# Nanobody mutations against a Pseudomonas Arm DNA-binding domain

The target is an Arm DNA-binding domain-containing protein from Pseudomonas, and the sequence shown may be just one domain of it. Its site spans strands, loops and helices. All structures and reported effects are computed predictions, not measurements.

Target sequence: MGTRMPLTALQVKNAAPRERDYGLADGGGLFLWIRAAGGKSWRFRFRLDAKQSHISLGTVDKVTLAQARGGCARFRRRLLRSYYQ

Starting nanobody sequence: QVQLQESGGGLVQPGGSLRLSCAASGSISSILAMGWYRQAPGKQREPVAISFEGGSTHYAEPVKGRFTISRDNAQNKVYLQMNSLKPEDTAVYYCWLFTVSDFRFSWGQGTQVTVSS

A model of the two together, with the target as the first chain:
Amino acid sequence: MGTRMPLTALQVKNAAPRERDYGLADGGGLFLWIRAAGGKSWRFRFRLDAKQSHISLGTVDKVTLAQARGGCARFRRRLLRSYYQ
Amino acid sequence: QVQLQESGGGLVQPGGSLRLSCAASGSISSILAMGWYRQAPGKQREPVAISFEGGSTHYAEPVKGRFTISRDNAQNKVYLQMNSLKPEDTAVYYCWLFTVSDFRFSWGQGTQVTVSS
């Protein structure tokens, strides 16, 4: 039921703050993070040795959806695969 | 462009210690991760340690408990403290970083670590 659908650029633009911080998933561990105070940033969540970690990829005004997707793909290919070969 | 300069390699006895340093310079945006890889003669490169932007770290199994990664965010440096060195640690050690601006890895030219048996 509609969960885990990839984001569109319009959805990223139109995501509005709520009472609490929240995230919208794009897939593959990429999230748009929306702060209650305003502001939107990209987070990449991943597992390393069975522990969940994350990194911030930057704000939406500096990093496009396409760039965030590419960054996640490169990070996963070059770092995470090396640890699980 | 980002330039990486490693230092601190050398020849050491088994059981000894070395501290590697890596200085990043150039047009540096926010660094998402910094770390070390190594390559021994005739083998593939393998990960050693990672320092993530949020302060968390990760170590490859062969070095856990013996190596410690740290970073100096003010100077854009990363360090690798290597204790209890073994002949199997002999390799060229490469510093790398991954940045926000281009989402690309930058690699140093490496520093040789030799642990005599």

Numbering is sequential along each chain, with no antibody scheme. The site includes target residues F46, L48, I55 and L57 on the strands and G71, R74, F75 and L79 in the helical region. Every mutation is in the nanobody and is made on the parent, the best design so far.

1. What happens with H to L at position 58, F to V at position 98 and F to E at position 105? The design ranks worse. In the parent, H58 of CDR2 hydrogen bonds to target D49, while F98 and F105 of CDR3 both lie against target F75. The mutant cannot be placed reliably, so its contacts are unknown. Losing a hydrogen bond and two rings, and bringing a charge to a hydrophobic patch, could all contribute.

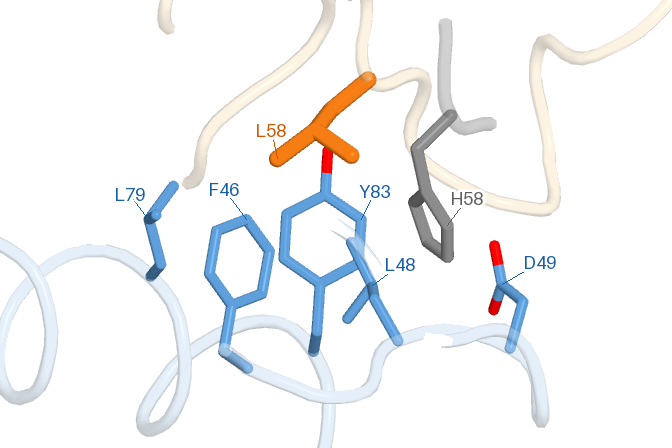
H to L at position 58 near target L48, D49 and Y83, with the old side chain gray, the new one orange and target residues blue. Throughout, dashed lines are the polar contacts of just the one model drawn; the text goes by what most predictions agree on, which may be fewer bonds.

2. What does F to L at position 52, in CDR2, do alone? Predicted affinity increases, and this design becomes the parent. The phenylalanine touches target F46, L48, I55 and F75, and leucine keeps only F46 and I55. However, nanobody A33 now reaches target F75, I50 reaches target L48 and E53 reaches target I55. The smaller hydrophobic side chain probably lets its neighbors settle closer.

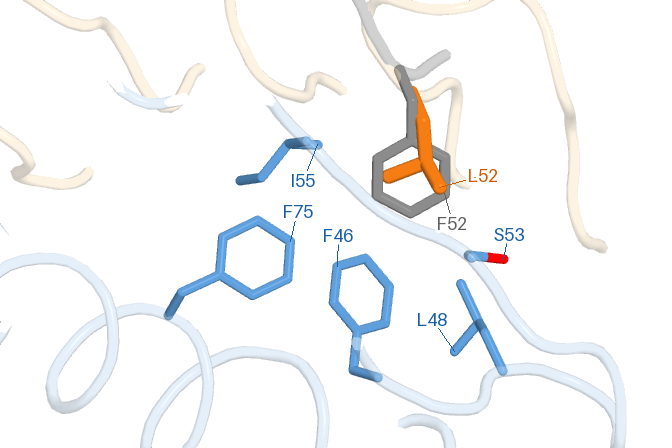
F to L at position 52, with target F46, L48, I55 and F75.

3. How do L to T at position 32 and H to Y at position 58 fare? The ranking is about the same, so the parent stays. In CDR1, T32 rests on target I55, which leucine only grazes. Y58 gives up the hydrogen bond to target D49, forms one to target S53 and touches target K51. Nanobody K64 also gains a salt bridge to target D49, yet these exchanges bring no net benefit.

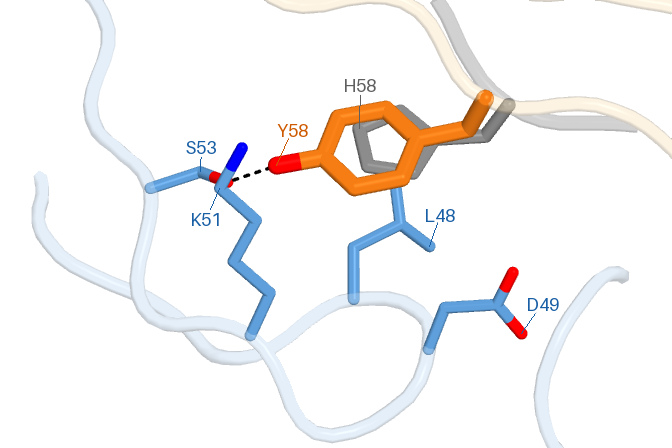
H to Y at position 58, with target L48, D49, K51 and S53.

4. What follows from G to T at position 54, in CDR2? The modelled interaction is essentially unchanged, and the mutation is not kept. Glycine has no lasting contact, whereas threonine leans on target H54. There is evidently room for a side chain, but this contact seems worth little by itself.

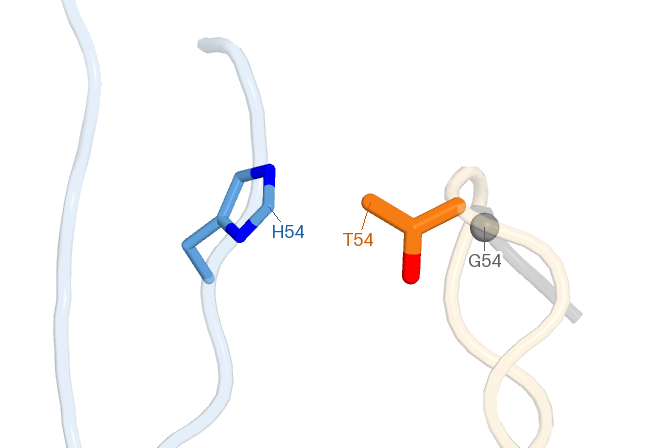
G to T at position 54, beside target H54.

5. What about L to H at position 52 with F to H at position 103? The design ranks far worse. In the parent, L52 meets target F46 and I55, and F103 of CDR3 covers target L57, V63, Q67 and G71. No dependable binding arrangement emerges for the mutant. Polar histidine plausibly suits these largely nonpolar surfaces poorly, though either mutation could dominate.

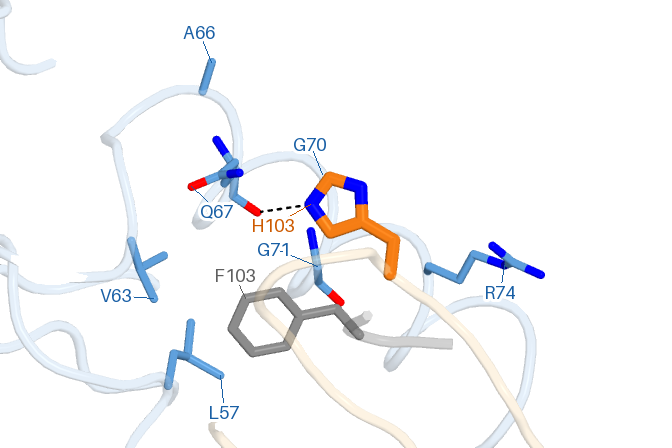
F to H at position 103, with target L57, V63, Q67, G71 and R74.

6. What is the effect of L to Y at position 32 and D to Y at position 102? The result is a predicted loss. Y32 presses on target S56 and L57, which leucine only brushes, and hydrogen bonds to the backbone of target G58. In CDR3, Y102 loses the aspartate's faint contact with target R74, and nanobody E53 stops resting on target I55. With gains as well as losses, the contacts do not clearly explain the result.

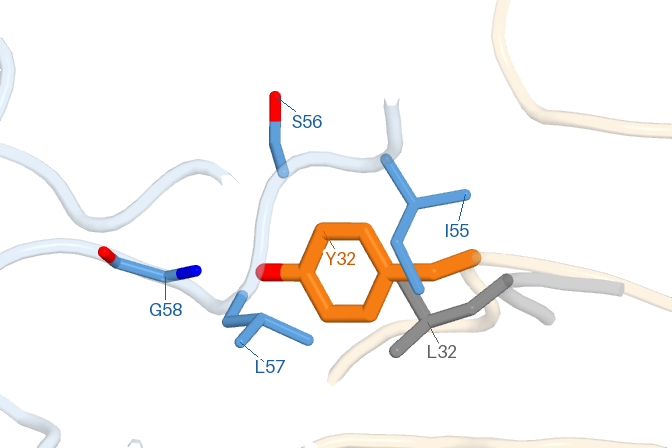
L to Y at position 32, with target I55, S56, L57 and G58.

7. How does E to D at position 53 combine with F to L at position 103? Predicted affinity holds level, and neither mutation is kept. The shorter D53 loses contact with target I55 and a hydrogen bond to the backbone of target S56. L103 lets go of target V63 and Q67 but retains L57, G71 and the backbone hydrogen bond to target R74. Those retained contacts may be the ones that matter.

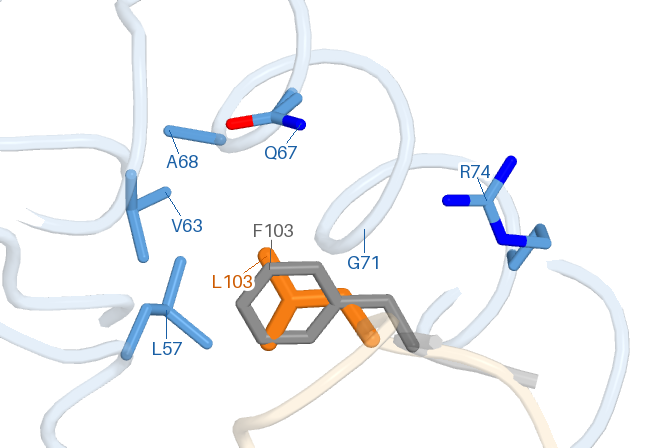
F to L at position 103, with target L57, V63, Q67, G71 and R74.

8. What comes of A to G at position 33, V to L at position 100 and R to G at position 104? The modelled interaction gets weaker. In CDR3, L100 sits more firmly on target L57, and G104 removes a positive charge beside target R74 along with most of that contact. In CDR1, G33 loses the methyl group that touches target F75. That gap is a possible cause, although it is not tested alone.

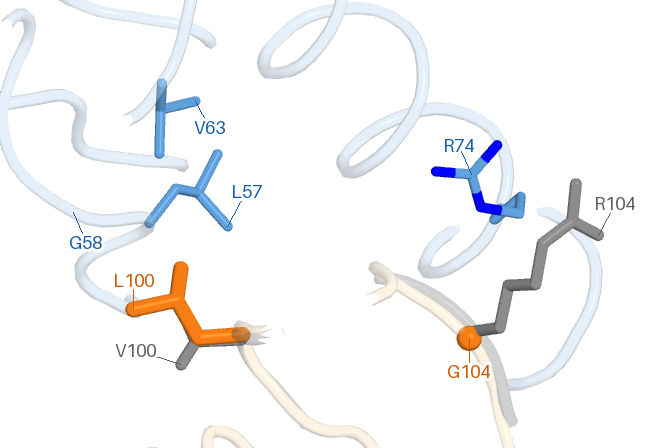
V to L at position 100 and R to G at position 104, with target L57, V63 and R74.

9. Where do L to I at position 32, G to T at position 54 and F to L at position 103 lead? The design is expected to be a stronger binder, and all three mutations pass into the new parent. I32 turns glancing contacts into packing against target I55 and L57. T54 meets target H54, and L103 retains target L57 and G71. The latter two appear without benefit in designs 4 and 7, which points toward isoleucine, but the combination may be needed.

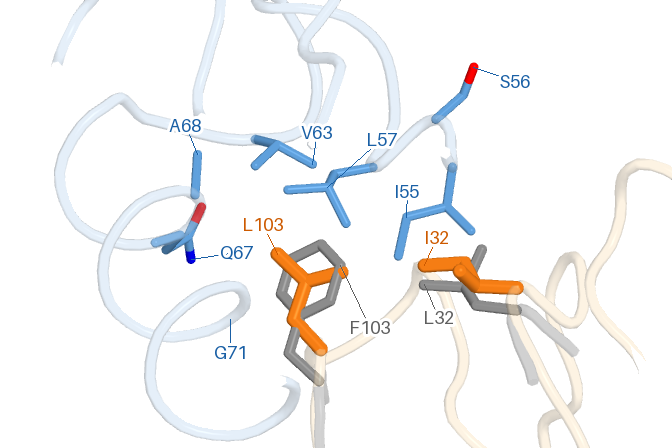
F to L at position 103 and L to I at position 32, with target I55, L57 and G71.

10. What results from I to V at position 50, H to L at position 58 and R to Y at position 104? Predicted affinity decreases. In CDR2, the shorter V50 trades target L48 and L79 for Y83, and L58 cannot hydrogen bond to target D49 as histidine does. Y104 replaces the like-charge pairing with a hydrogen bond to target R74. The CDR2 losses may outweigh that addition.

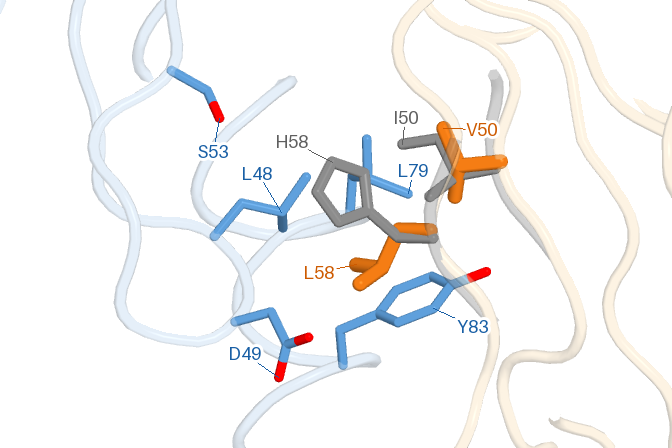
H to L at position 58 and I to V at position 50, with target L48, D49, L79 and Y83.

11. What does D to N at position 102 do? The design ranks level with the parent, which stays. Both side chains only skim target R74. Although aspartate could attract arginine, its charge appears to contribute little from this position.

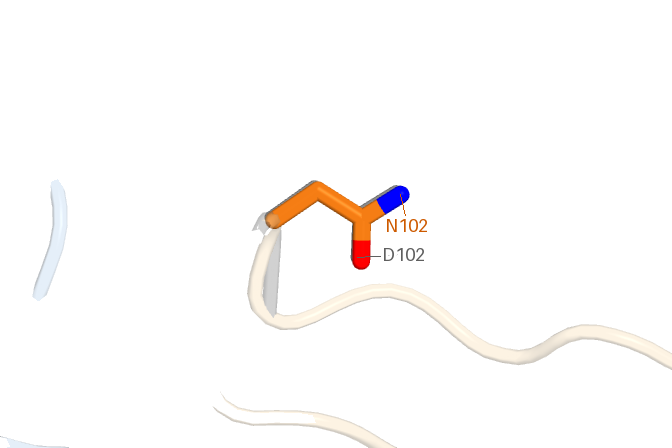
D to N at position 102, with no target residue close enough to be drawn.

12. What happens with E to N at position 53, D to N at position 102 and R to G at position 104? There is no clear predicted gain or loss, and the parent is retained. N53 preserves the hydrogen bond to the backbone of target S56 but loses glutamate's packing. N102 and G104 hardly reach target R74. Removing these three charges together seems tolerated, though opposing effects could cancel.

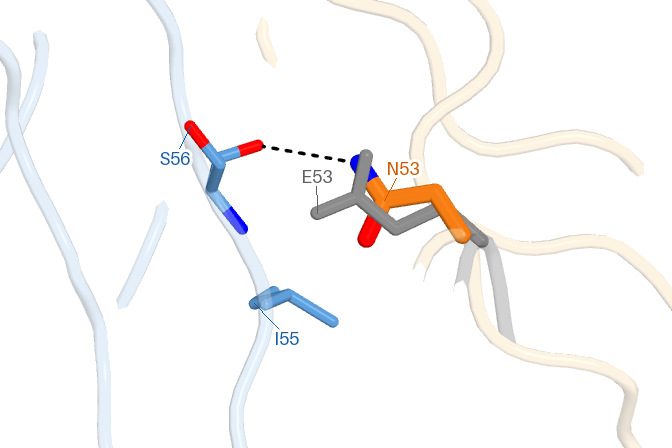
E to N at position 53, with target I55 and S56.

13. How does V to F at position 100 fare? Predicted affinity stays about the same, so valine remains. Valine lightly touches target L57, G58 and V63, while the ring lies against target S56, L57 and G58. As at position 54, added contact alone does not improve the ranking.

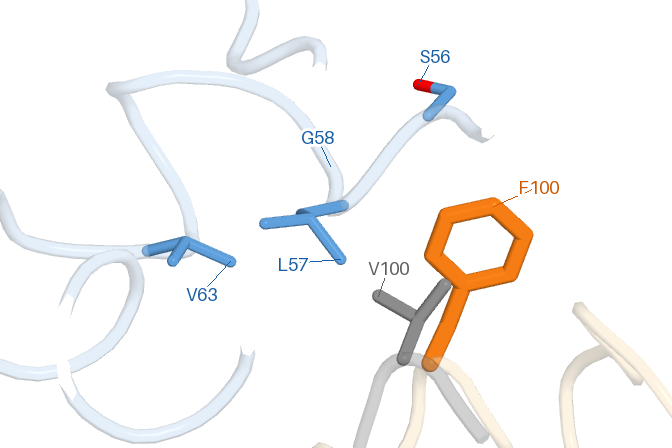
V to F at position 100, with target S56, L57, G58 and V63.

14. What follows from L to N at position 52 and L to V at position 103? The predicted loss is large. The parent's leucines meet target F46 and I55 on one side and target L57 and G71 on the other, while the mutant's placement is too uncertain to read. Asparagine may be too polar for the first patch, or valine too short for the second.

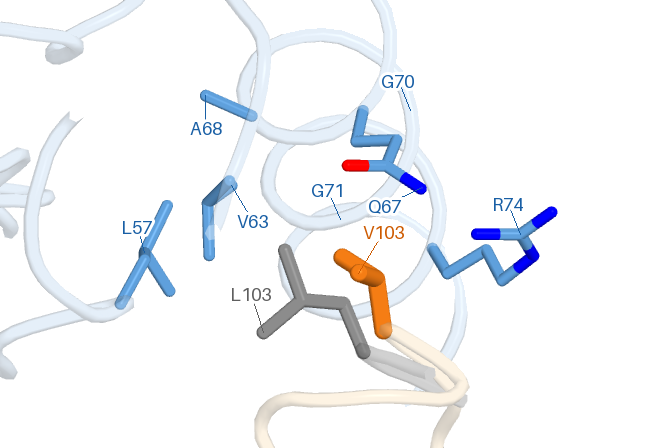
L to V at position 103, with target L57, G71 and R74.

15. What about E to L at position 53, H to K at position 58 and L to Y at position 103? The modelled interaction gets much weaker. K58 forms a salt bridge with target D49 but leaves target L48. Y103 adds target V63 and Q67 and a hydrogen bond to the backbone of target L57. Meanwhile, L53 loses its hold on target I55 and S56, nanobody I32 leaves target L57, and T54 leaves target H54. Loosening along this strand may outweigh the new polar bonds.

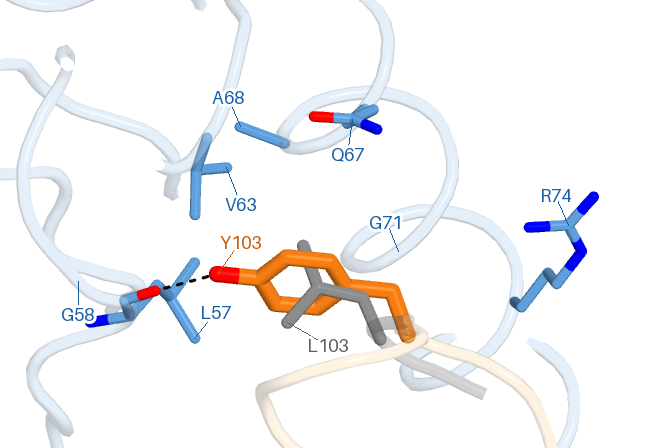
L to Y at position 103, with target L57, V63, Q67 and G71.

16. What is the effect of V to A at position 100 with R to G at position 104? The design ranks better and becomes the parent, with both mutations. A100 gives up valine's marginal contacts, and G104 takes a positive charge away from target R74. Less repulsion is a plausible reason, but the same glycine appears in designs 8 and 12 without a gain, so it cannot take sole credit.

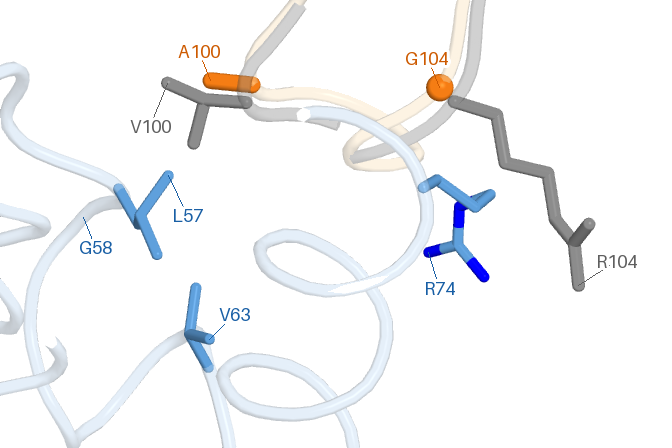
R to G at position 104 and V to A at position 100, with target L57, V63 and R74.

17. What comes of L to V at position 52, L to Q at position 103 and G to P at position 104? The design is expected to be a much weaker binder. V52 keeps target I55 but loses F46, and neither Q103 nor P104 holds a stable contact, so the backbone hydrogen bond from position 103 to target R74 disappears. The nanobody shifts, making new contacts with target R78. Shorter reach, added polarity and proline's rigid backbone could each be involved.

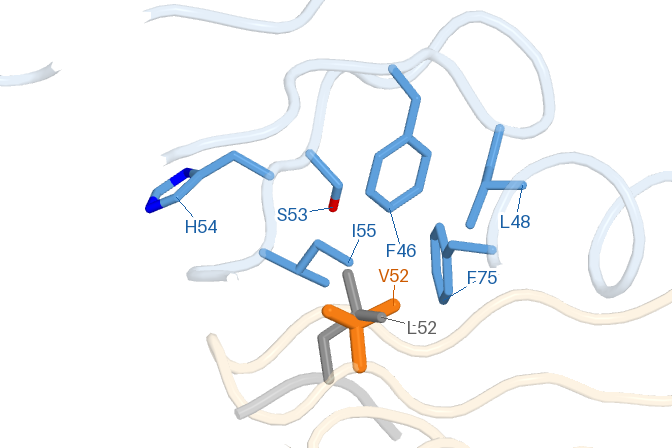
L to V at position 52, with target F46, I55 and F75.

18. How do A to Y at position 33 and L to D at position 52 fare? The design ranks far worse. In the parent, A33 sits against target F75 and L52 against target F46 and I55, but the mutant has no trustworthy modelled position. Tyrosine may crowd a space that suits a methyl group, and burying aspartate among hydrophobic side chains is generally costly.

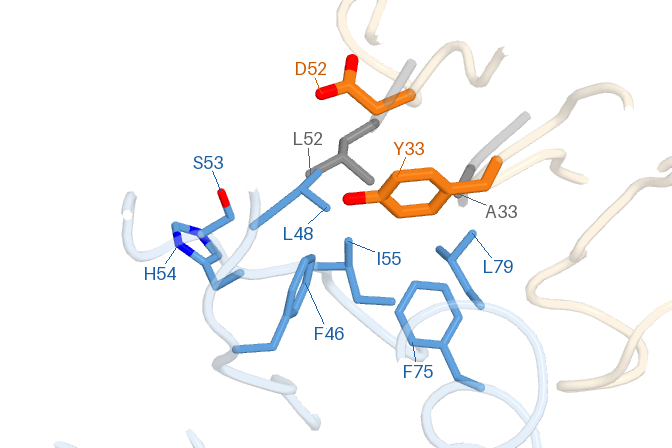
A to Y at position 33 and L to D at position 52, with target F46, I55 and F75.

19. What results from I to S at position 32 and L to E at position 103? Predicted affinity decreases sharply. S32 still touches target I55 and hydrogen bonds to the backbone of target S56, but leaves target L57. E103 retains its backbone hydrogen bond to target R74 while losing target L57 and G71. Although nanobody A100 now touches target L57, the polar bonds apparently cannot replace the lost hydrophobic cover.

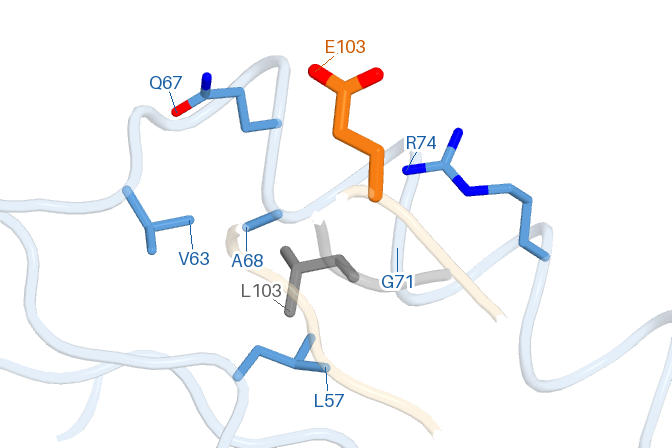
L to E at position 103, with target L57, G71 and R74.

The best overall is design 16, which ranks far better than the start and has a moderately confident predicted interface. It carries I32, L52, T54, A100, L103 and G104 as its mutations.

Final nanobody sequence: QVQLQESGGGLVQPGGSLRLSCAASGSISSIIAMGWYRQAPGKQREPVAISLETGSTHYAEPVKGRFTISRDNAQNKVYLQMNSLKPEDTAVYYCWLFTASDLGFSWGQGTQVTVSS

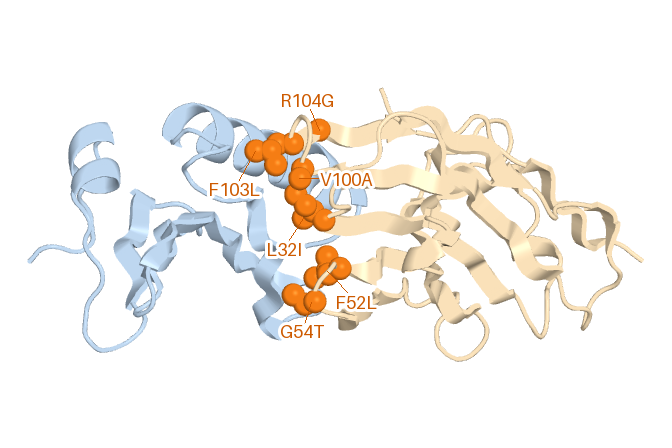
The whole final complex, with the target pale blue, the nanobody pale orange and the side chains that differ from the start as orange spheres.

The predictions favor well-fitted hydrophobic side chains over sheer bulk. On the target's strands, they favor nanobody L52 against F46 and I55, and nanobody I32 against I55 and L57. Leucine at position 52 is the only improvement isolated by a single mutation. Nanobody position 103 bridges target L57 and G71, with leucine or phenylalanine, while its backbone hydrogen bonds to target R74.

Around target F75 and L79, the best design keeps a small A33, an aliphatic I50 and aromatic W96, F98 and F105, though none is tested alone. Its E53 hydrogen bonds to the backbone of target S56, and its H58 rests on target L48. Small residues at nanobody positions 100 and 104 are favored as a pair, and position 102 does not appear to need its charge.

The predictions argue against polar or charged side chains, or the shorter valine, at nanobody positions 52 and 103. Every design with one ranks far worse, although each also carries other mutations. They also discourage giving up hydrophobic packing to gain a hydrogen bond or salt bridge.